# Reshaping a minibinder against shikimate kinase

A lone tryptophan, carried on a loop, marked one side of the binding site on this Bacillaceae shikimate kinase. The rest of the site mixed hydrophobic patches with acidic and basic side chains. The starting design was a helical minibinder of 89 residues.

Target sequence: MINMKPIALIGFMGSGKTSIGQLLGKKLAYPVIDLDEQIEKNTNMTIGAIFDTKGEEWFRNKEEEELNKWTGKNVIVSTGGGIISRKQSRIRLKQHFHTFWLHASFEEIMKRLVEEDGTRPLWQKSKEERKELYLKRESMYKQAAHYMISTDGRKKHEIAEEIIHLM

Starting binder: MSEYERKLAELLERALANGGRISRREFRRLVAYALLALDEEELSEEEKRSIEYVIEYYFDRPGDEEARRELVEYLSRVIARVRARRAAQ

The predicted pose of the binder on its target:
């Protein structure tokens, strides 16, 4: 087979990384590797227990180790939203993966987090704080990715086909 | 205690009484209240970041009932920890 770089999906929470990754795996007949699930499996701990007992630095070290395992393989790697927090992980995603940033606008992310009835008024109060977090992460996703794929208002199948075309 | 923390605690209590199970709709509400409560809590930036990363992990798996249960259990520990600190002041 010709291309030995894995596909990586990155993006903010609610961007569809997990569901798009599964769809790509089906379409390409590639294994789908969820890095955080691999860490849970290898440590026999839930993500929550890891953060409670080992902390963020330990988790990020494991995340880097796990990312490294998949270089040179025909797989789809689904990542946690915080993978871009380490510069070394951003560099590895750029150099050793075909990395696609699944971009959802801030407004779309907020819609995906908010139920249409009881929570919408409450969410308005924190909107500006959440936007600042979103923008800070956006610059880091840009550094790690080869492609930005807009997801707003699009069906997951259409997004997956665009990714396949760009490979 | 913030309004959002109170609402979060109520959802968690109901879920725990039901074996940690919640519907996908209640799960989204749980996440929203957790993030809103976190914005108002007096926690270190590192602790807020850690809690948020865990919420994000589970939010991306809304169809996975075990993932929803794991978030319920995690947030219950977080609330207990926060309340214990306040009681000790």
């Amino acid at each position: 087979m010709i291309n030995m770089k894995p596909i990586a999906l990155i993006g903010f929470m609610g961007s569809g990384k997990t569901s798009i990754g599964q769809l790509l795996g089906k379409k390409l007949a590639y294994p789908v590797i969820d890095l955080d699930e691999q860490i849970e499996k290898n440590t026999n701990m839930t993500i929550g227990a890891i953060f409670d007992t080992k902390g963020e630095e330990w988790f990020r070290n494991k995340e880097e180790e796990e990312l490294n395992k998949w270089t040179g393989k025909n797989v789809i790697v689904s990542t946690g939203g915080g993978i871009i927090s380490r510069k070394q992980s951003r560099i590895r995603l750029k150099q050793h993966f075909h990395t696609f940033w699944l971009h959802a606008s801030f407004e779309e992310i907020m819609k995906r987090l908010v139920e249409e009835d009881g929570t919408r008024p409450l969410w308005q109060k924190s909107k500006e704080e959440r936007k600042e977090l979103y923008l800070k992460r956006e610059s880091m996703y840009k550094q790690a990715a080869h492609y930005m794929i807009s997801t707003d208002g699009r069906k997951k199948h259409e997004i997956a086909e665009e990714i396949i075309h760009l490979m | 205690m913030s309004e959002y923390e109170r609402k979060l605690a109520e959802l968690l209590e109901r879920a725990l009484a039901n074996g940690g199970r919640i519907s996908r709709r209640e799960f989204r509400r749980l996440v929203a209240y957790a993030l809103l409560a976190l914005d108002e809590e007096e926690l270190s930036e590192e602790e807020k970041r850690s809690i948020e990363y865990v919420i994000e992990y589970y939010f991306d798996r809304p169809g996975d009932e075990e993932a929803r249960r794991e978030l319920v259990e995690y947030l219950s520990r977080v609330i207990a920890r926060v309340r214990a600190r306040r009681a000790a002041q």

All structures and binding outcomes here were computed, and none was measured. Every substitution was made in the binder, and each mutant was built on the running best and compared with it.

## Tyr53Pro

For this binder, Tyr53Pro was predicted to help binding. Tyr53, in the third helix, had rested against the target's Phe51, Arg60 and Gly82. Proline kept only Phe51, while the binder's Val54 and Phe59 picked up the target's Ile47 and Arg112, respectively. Although some contacts elsewhere disappeared, a compact nonpolar ring may have let the helix settle better. This mutant became the running best.

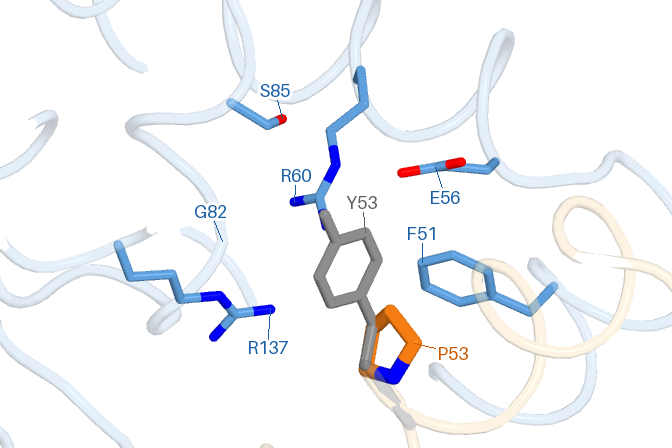
Tyr53Pro near the target's Phe51, Arg60 and Gly82, with the old side chain gray, the new one orange and target residues blue. The close-ups each come from a single predicted structure, whose polar contacts are dashed; a bond that most other predictions lack is treated as absent in the text.

## Tyr57Arg

Binding-wise, the Tyr57Arg mutant was predicted to be severely impaired. Tyr57, also in the third helix, had lain against the target's Asp36 and Ile47 and hydrogen-bonded to its Glu40. Arginine kept those neighbours and formed salt bridges with the target's Asp34 and Glu40. However, the binder's Glu52 and Glu56 lost their salt bridges, and its Asp60 lost a hydrogen bond to the target's Gly14 backbone. Matching the local charge apparently could not replace the fit of an aromatic ring.

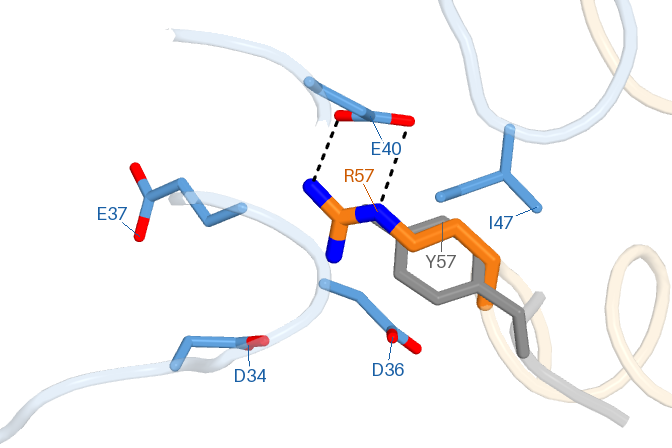
Tyr57Arg beside the target's Asp34, Asp36, Glu40 and Ile47.

## Pro53Asp + Phe59Tyr

The computed verdict on Pro53Asp + Phe59Tyr was an impaired binder. Aspartate kept the target's Phe51 and paired with its Arg60 and Arg137, but sat near its like-charged Glu56. Further along the helix, Tyr59 retained the target's Met13 and Gly14 but lost Arg112 and Leu113, which phenylalanine had reached. Either substitution could have been responsible.

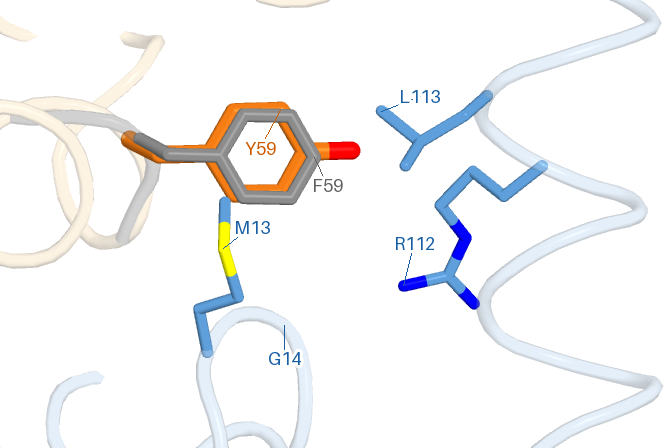
Phe59Tyr among the target's Met13, Gly14, Arg112 and Leu113.

## Asp39Ser + Tyr57Arg

According to the structural model, Asp39Ser + Tyr57Arg sharply decreased binding. Asp39, in the second helix, had hydrogen-bonded to the target's Ser126 and formed a salt bridge with its Arg130, whereas serine only grazed its Glu129. Arg57 again paired with the target's acids, and the binder's Asp60 lost its links to the target's Gly14 and Lys17. Tyr57Arg alone had caused a large drop, so the serine's share was unclear.

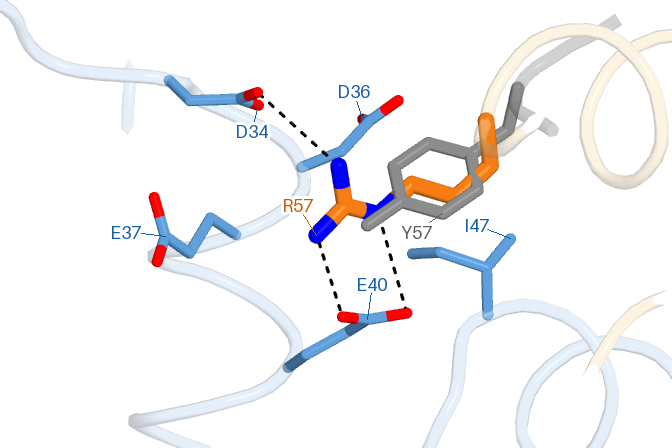
Tyr57Arg with the target's Asp34, Asp36, Glu37, Glu40 and Ile47.

## Arg77Tyr

With Arg77Tyr present, the binder's hold on the target was expected to stay about the same. Arg77, in the fourth helix, had formed a salt bridge with the target's Asp52. Tyrosine leaned against that aspartate and hydrogen-bonded to it, apparently an even trade. The running best kept arginine.

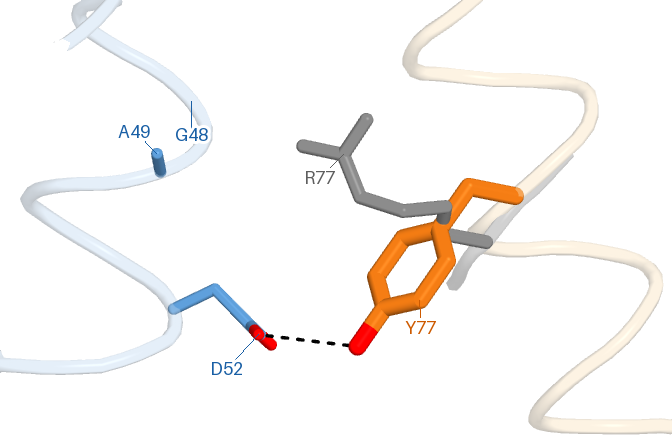
Arg77Tyr near the target's Gly48, Ala49 and Asp52.

## Asp39Ser

For the Asp39Ser mutant, the interface was predicted to bind worse. Serine hydrogen-bonded to the target's Ser126 and Glu129 and removed the like-charge clash with the latter, but gave up the salt bridge to its Arg130. That pairing probably mattered more, even though the binder's Glu56 now reached Arg130.

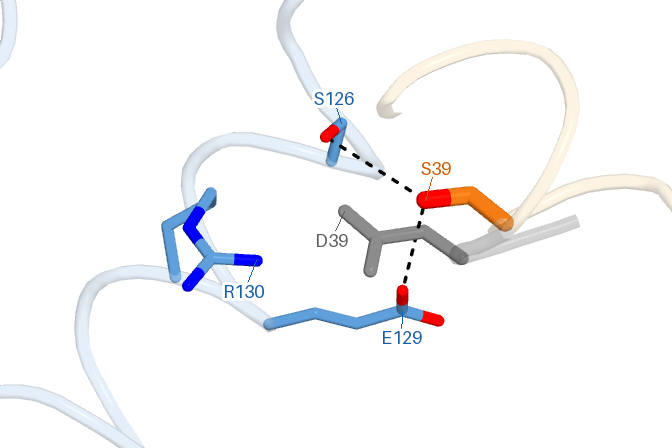
Asp39Ser facing the target's Ser126, Glu129 and Arg130.

## Ala32Glu + Leu36Ala

For this binder, Ala32Glu + Leu36Ala was predicted to help binding. Both positions lay in the second helix, facing the target's tryptophan, Trp123. Ala32 had only brushed this region, whereas glutamate lay against the target's Val114 and Trp123 and hydrogen-bonded to the tryptophan. Ala36 kept leucine's contact with Trp123, and the binder's Tyr4 gained one.

Lengthening one side chain while trimming its neighbour may have made a better seat for the indole ring, although neither substitution was tested alone. Both joined Pro53 in the running best.

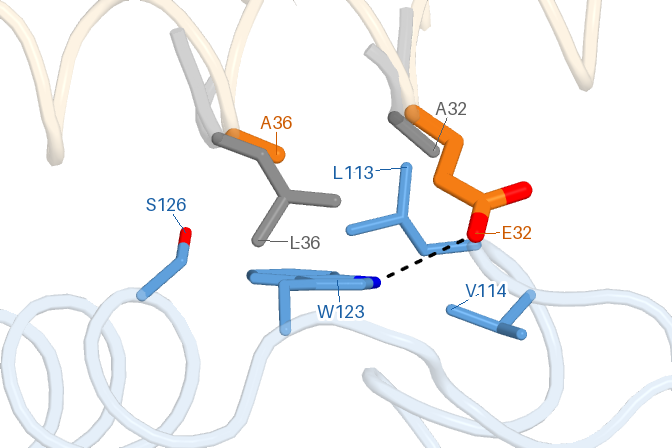
Ala32Glu + Leu36Ala around the target's Leu113, Val114, Trp123 and Ser126.

## Tyr57Trp + Arg77Asn

Binding-wise, the Tyr57Trp + Arg77Asn mutant was impaired in the prediction. Tryptophan still met the target's Asp36 and Ile47 and touched its Glu40, but lacked tyrosine's hydrogen bond to that glutamate. The short Asn77 lost the salt bridge to the target's Asp52 and found no lasting partner. The binder's Tyr4 also lost its hydrogen bonds to the target's backbone. The cost could not be assigned to one substitution.

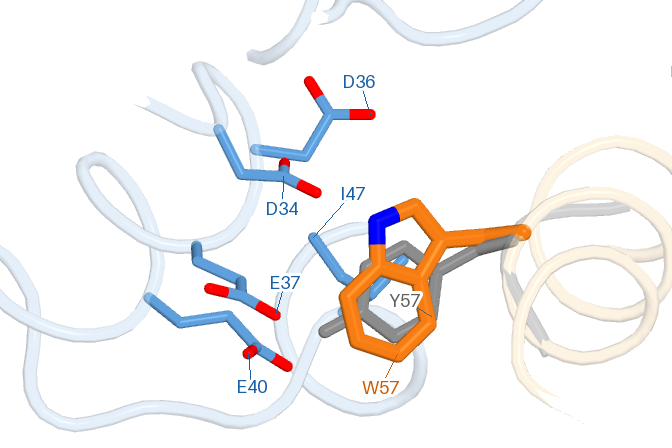
Tyr57Trp next to the target's Asp36, Glu37, Glu40 and Ile47.

## Arg61Lys + Tyr74His

The computed verdict on Arg61Lys + Tyr74His was a severely impaired binder. Lys61, in a loop, preserved arginine's salt bridges to the target's Asp34 and Glu37. His74, in the fourth helix, preserved tyrosine's contact with its Gly48. Farther away, the binder's Tyr4 and Ala36 lost packing against the target's Trp123. The local contacts did not explain so large a drop.

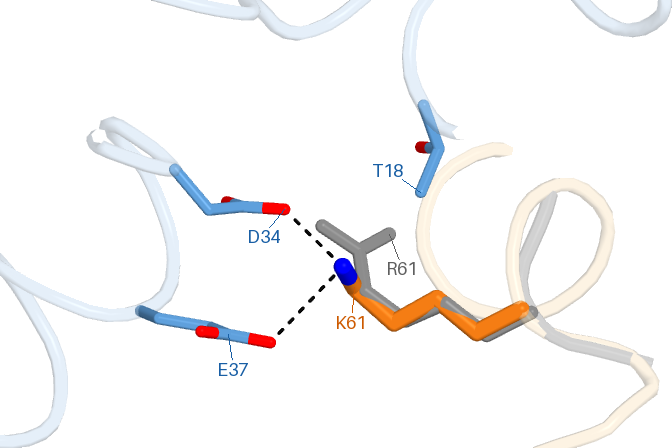
Arg61Lys near the target's Thr18, Asp34 and Glu37.

## Pro53Asp + Tyr57Arg

According to the structural model, Pro53Asp + Tyr57Arg greatly decreased binding. Asp53 gained salt bridges to the target's Arg60 and Arg137, again near its Glu56, and Arg57 paired with its Asp34 and Glu40. The binder's Tyr4 meanwhile came away from the target's Trp123. The new charge pairs did not rescue a design lacking both the proline and the tyrosine.

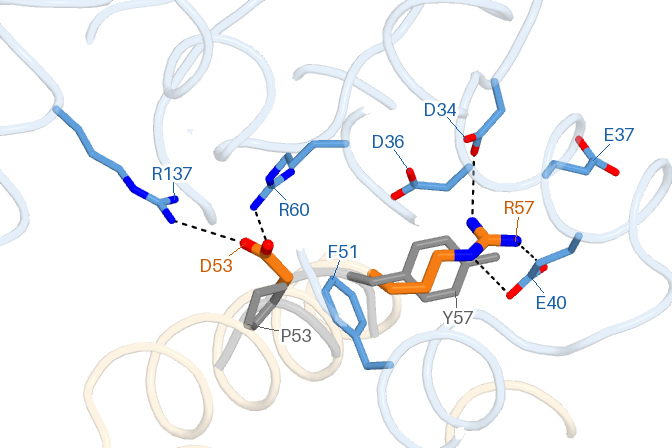
Pro53Asp + Tyr57Arg with the target's Asp34, Glu40, Phe51, Arg60 and Arg137.

## Tyr57Arg

With Tyr57Arg alone added to the running best, now carrying Glu32 and Ala36, the binder's hold was expected to loosen drastically. Tyrosine had contacted the target's Asp36, Glu37, Glu40 and Ile47. The mutant could not be placed reliably on the target, so arginine's contacts were unknown.

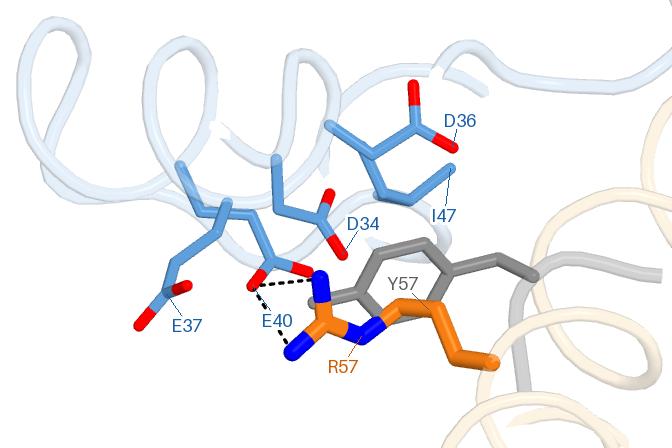
Tyr57Arg and the target's Asp36, Glu37, Glu40 and Ile47.

## Pro53Asp

For the Pro53Asp mutant, the interface was predicted to bind worse. Aspartate kept proline's contact with the target's Phe51 and added salt bridges to its Arg60 and Arg137, while the binder's Tyr4, Arg28 and Val31 lost contacts elsewhere. Repulsion from the target's Glu56, or the cost of stripping water from a charge beside Phe51, may have outweighed the new pairs.

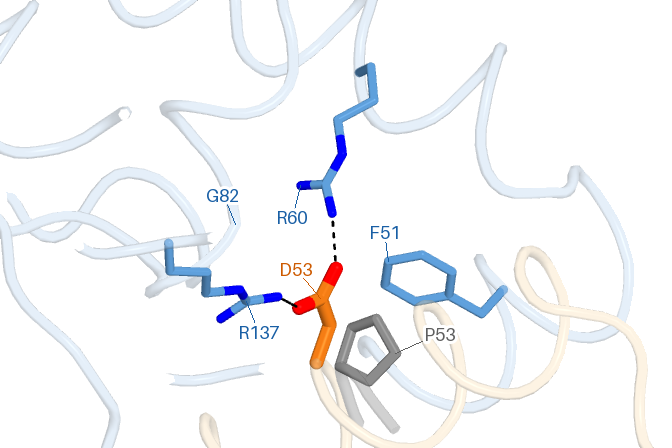
Pro53Asp near the target's Phe51, Arg60, Gly82 and Arg137.

## Glu45Pro

For this binder, Glu45Pro was predicted to be roughly binding-neutral. Neither side chain at this third-helix position engaged the target consistently, which probably explained the tolerance. The binder's Arg28 lost a hydrogen bond to the target's Lys111 backbone at no evident cost. The substitution was not carried forward.

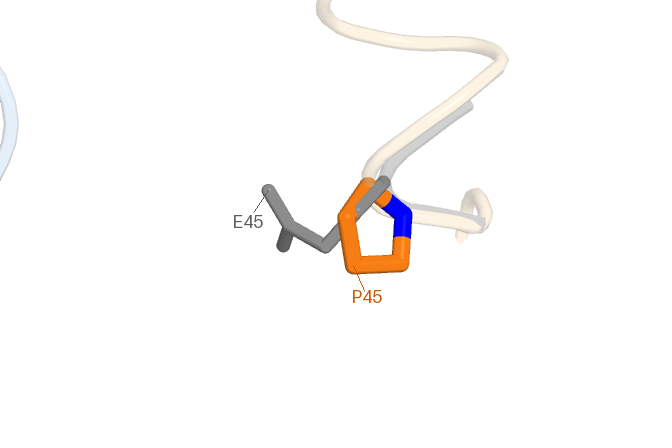
Glu45Pro, with no target residue close enough to be drawn.

## Glu56Leu

Binding-wise, the Glu56Leu mutant was predicted to be heavily impaired. The binder's Glu56, in the third helix, had both touched the target's Met13 and formed a salt bridge with its Arg137. Leucine kept only the Met13 contact, and the binder's Tyr4, Arg28 and Val31 also lost contacts. The position seemed to need a carboxylate to partner the arginine.

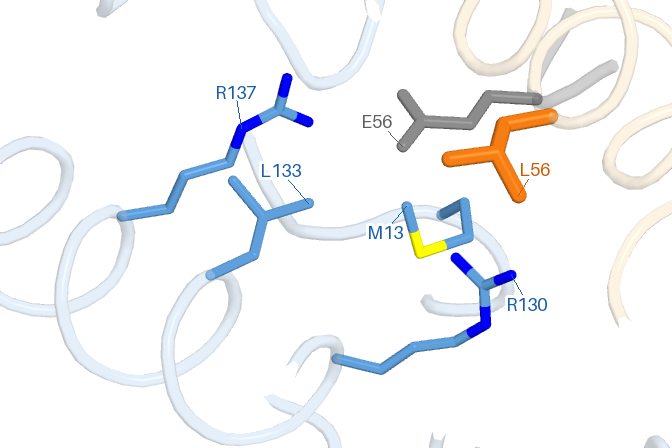
Glu56Leu among the target's Met13, Arg130, Leu133 and Arg137.

## Tyr57Arg + Glu70Asp

The computed verdict on Tyr57Arg + Glu70Asp was a far weaker binder. Glu70, in the fourth helix, had sat near the target's like-charged Glu40, the hydrogen-bond partner of the binder's Tyr57. No dependable bound arrangement emerged, as with Tyr57Arg alone on this design, so the effect of shortening residue 70 remained unknown.

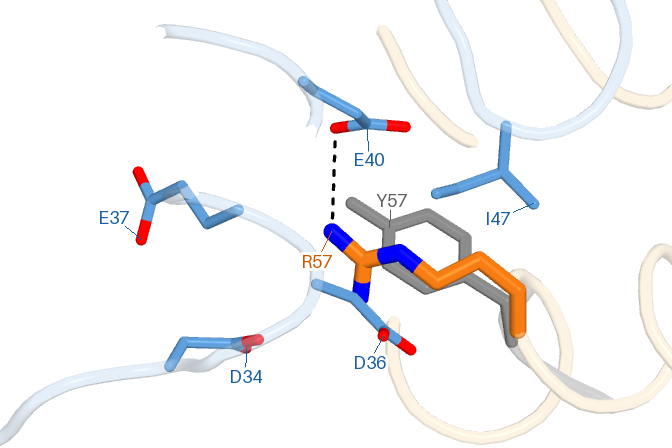
Tyr57Arg alongside the target's Asp34, Asp36, Glu40 and Ile47.

## The resulting design

The best design overall carried Ala32Glu + Leu36Ala + Tyr53Pro. It was predicted to bind better than the start, with a confidently modelled interface.

Final binder: MSEYERKLAELLERALANGGRISRREFRRLVEYALAALDEEELSEEEKRSIEPVIEYYFDRPGDEEARRELVEYLSRVIARVRARRAAQ

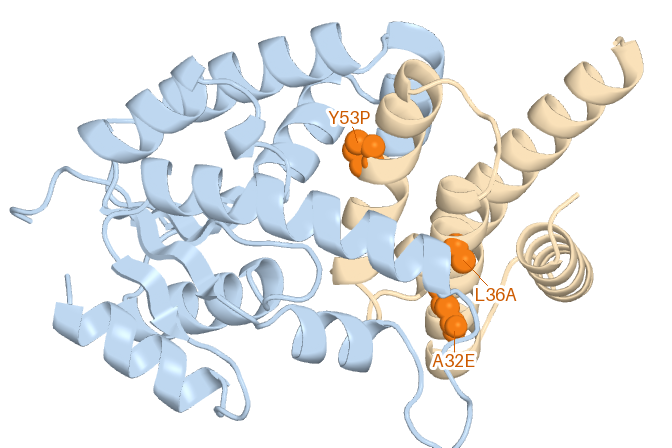
The whole final complex, with the target pale blue, the binder pale orange and the side chains that differ from the start as orange spheres.

## What this target wants from a binder

In the binder's third helix, the predictions favored a compact proline at 53 against the target's Phe51, a glutamate at 56 facing its Arg137, and a tyrosine at 57 spanning its Ile47 and Glu40. In the second helix, they favored Glu32 and Ala36 together around the target's Trp123, with an aspartate at 39 for its Arg130.

The binder's Phe59, Arg61 and Tyr74 were changed only in pairs that lost predicted binding, so keeping them was the cautious choice. Position 77 accepted arginine or tyrosine opposite the target's Asp52, and position 45 tolerated proline.

The predictions argued against removing the acids at binder positions 39 and 56, and against adding charges merely because opposite ones lay nearby. Asp53 and Arg57 both formed new salt bridges, yet both lowered predicted binding, and the arginine did so severely in every mutant that carried it.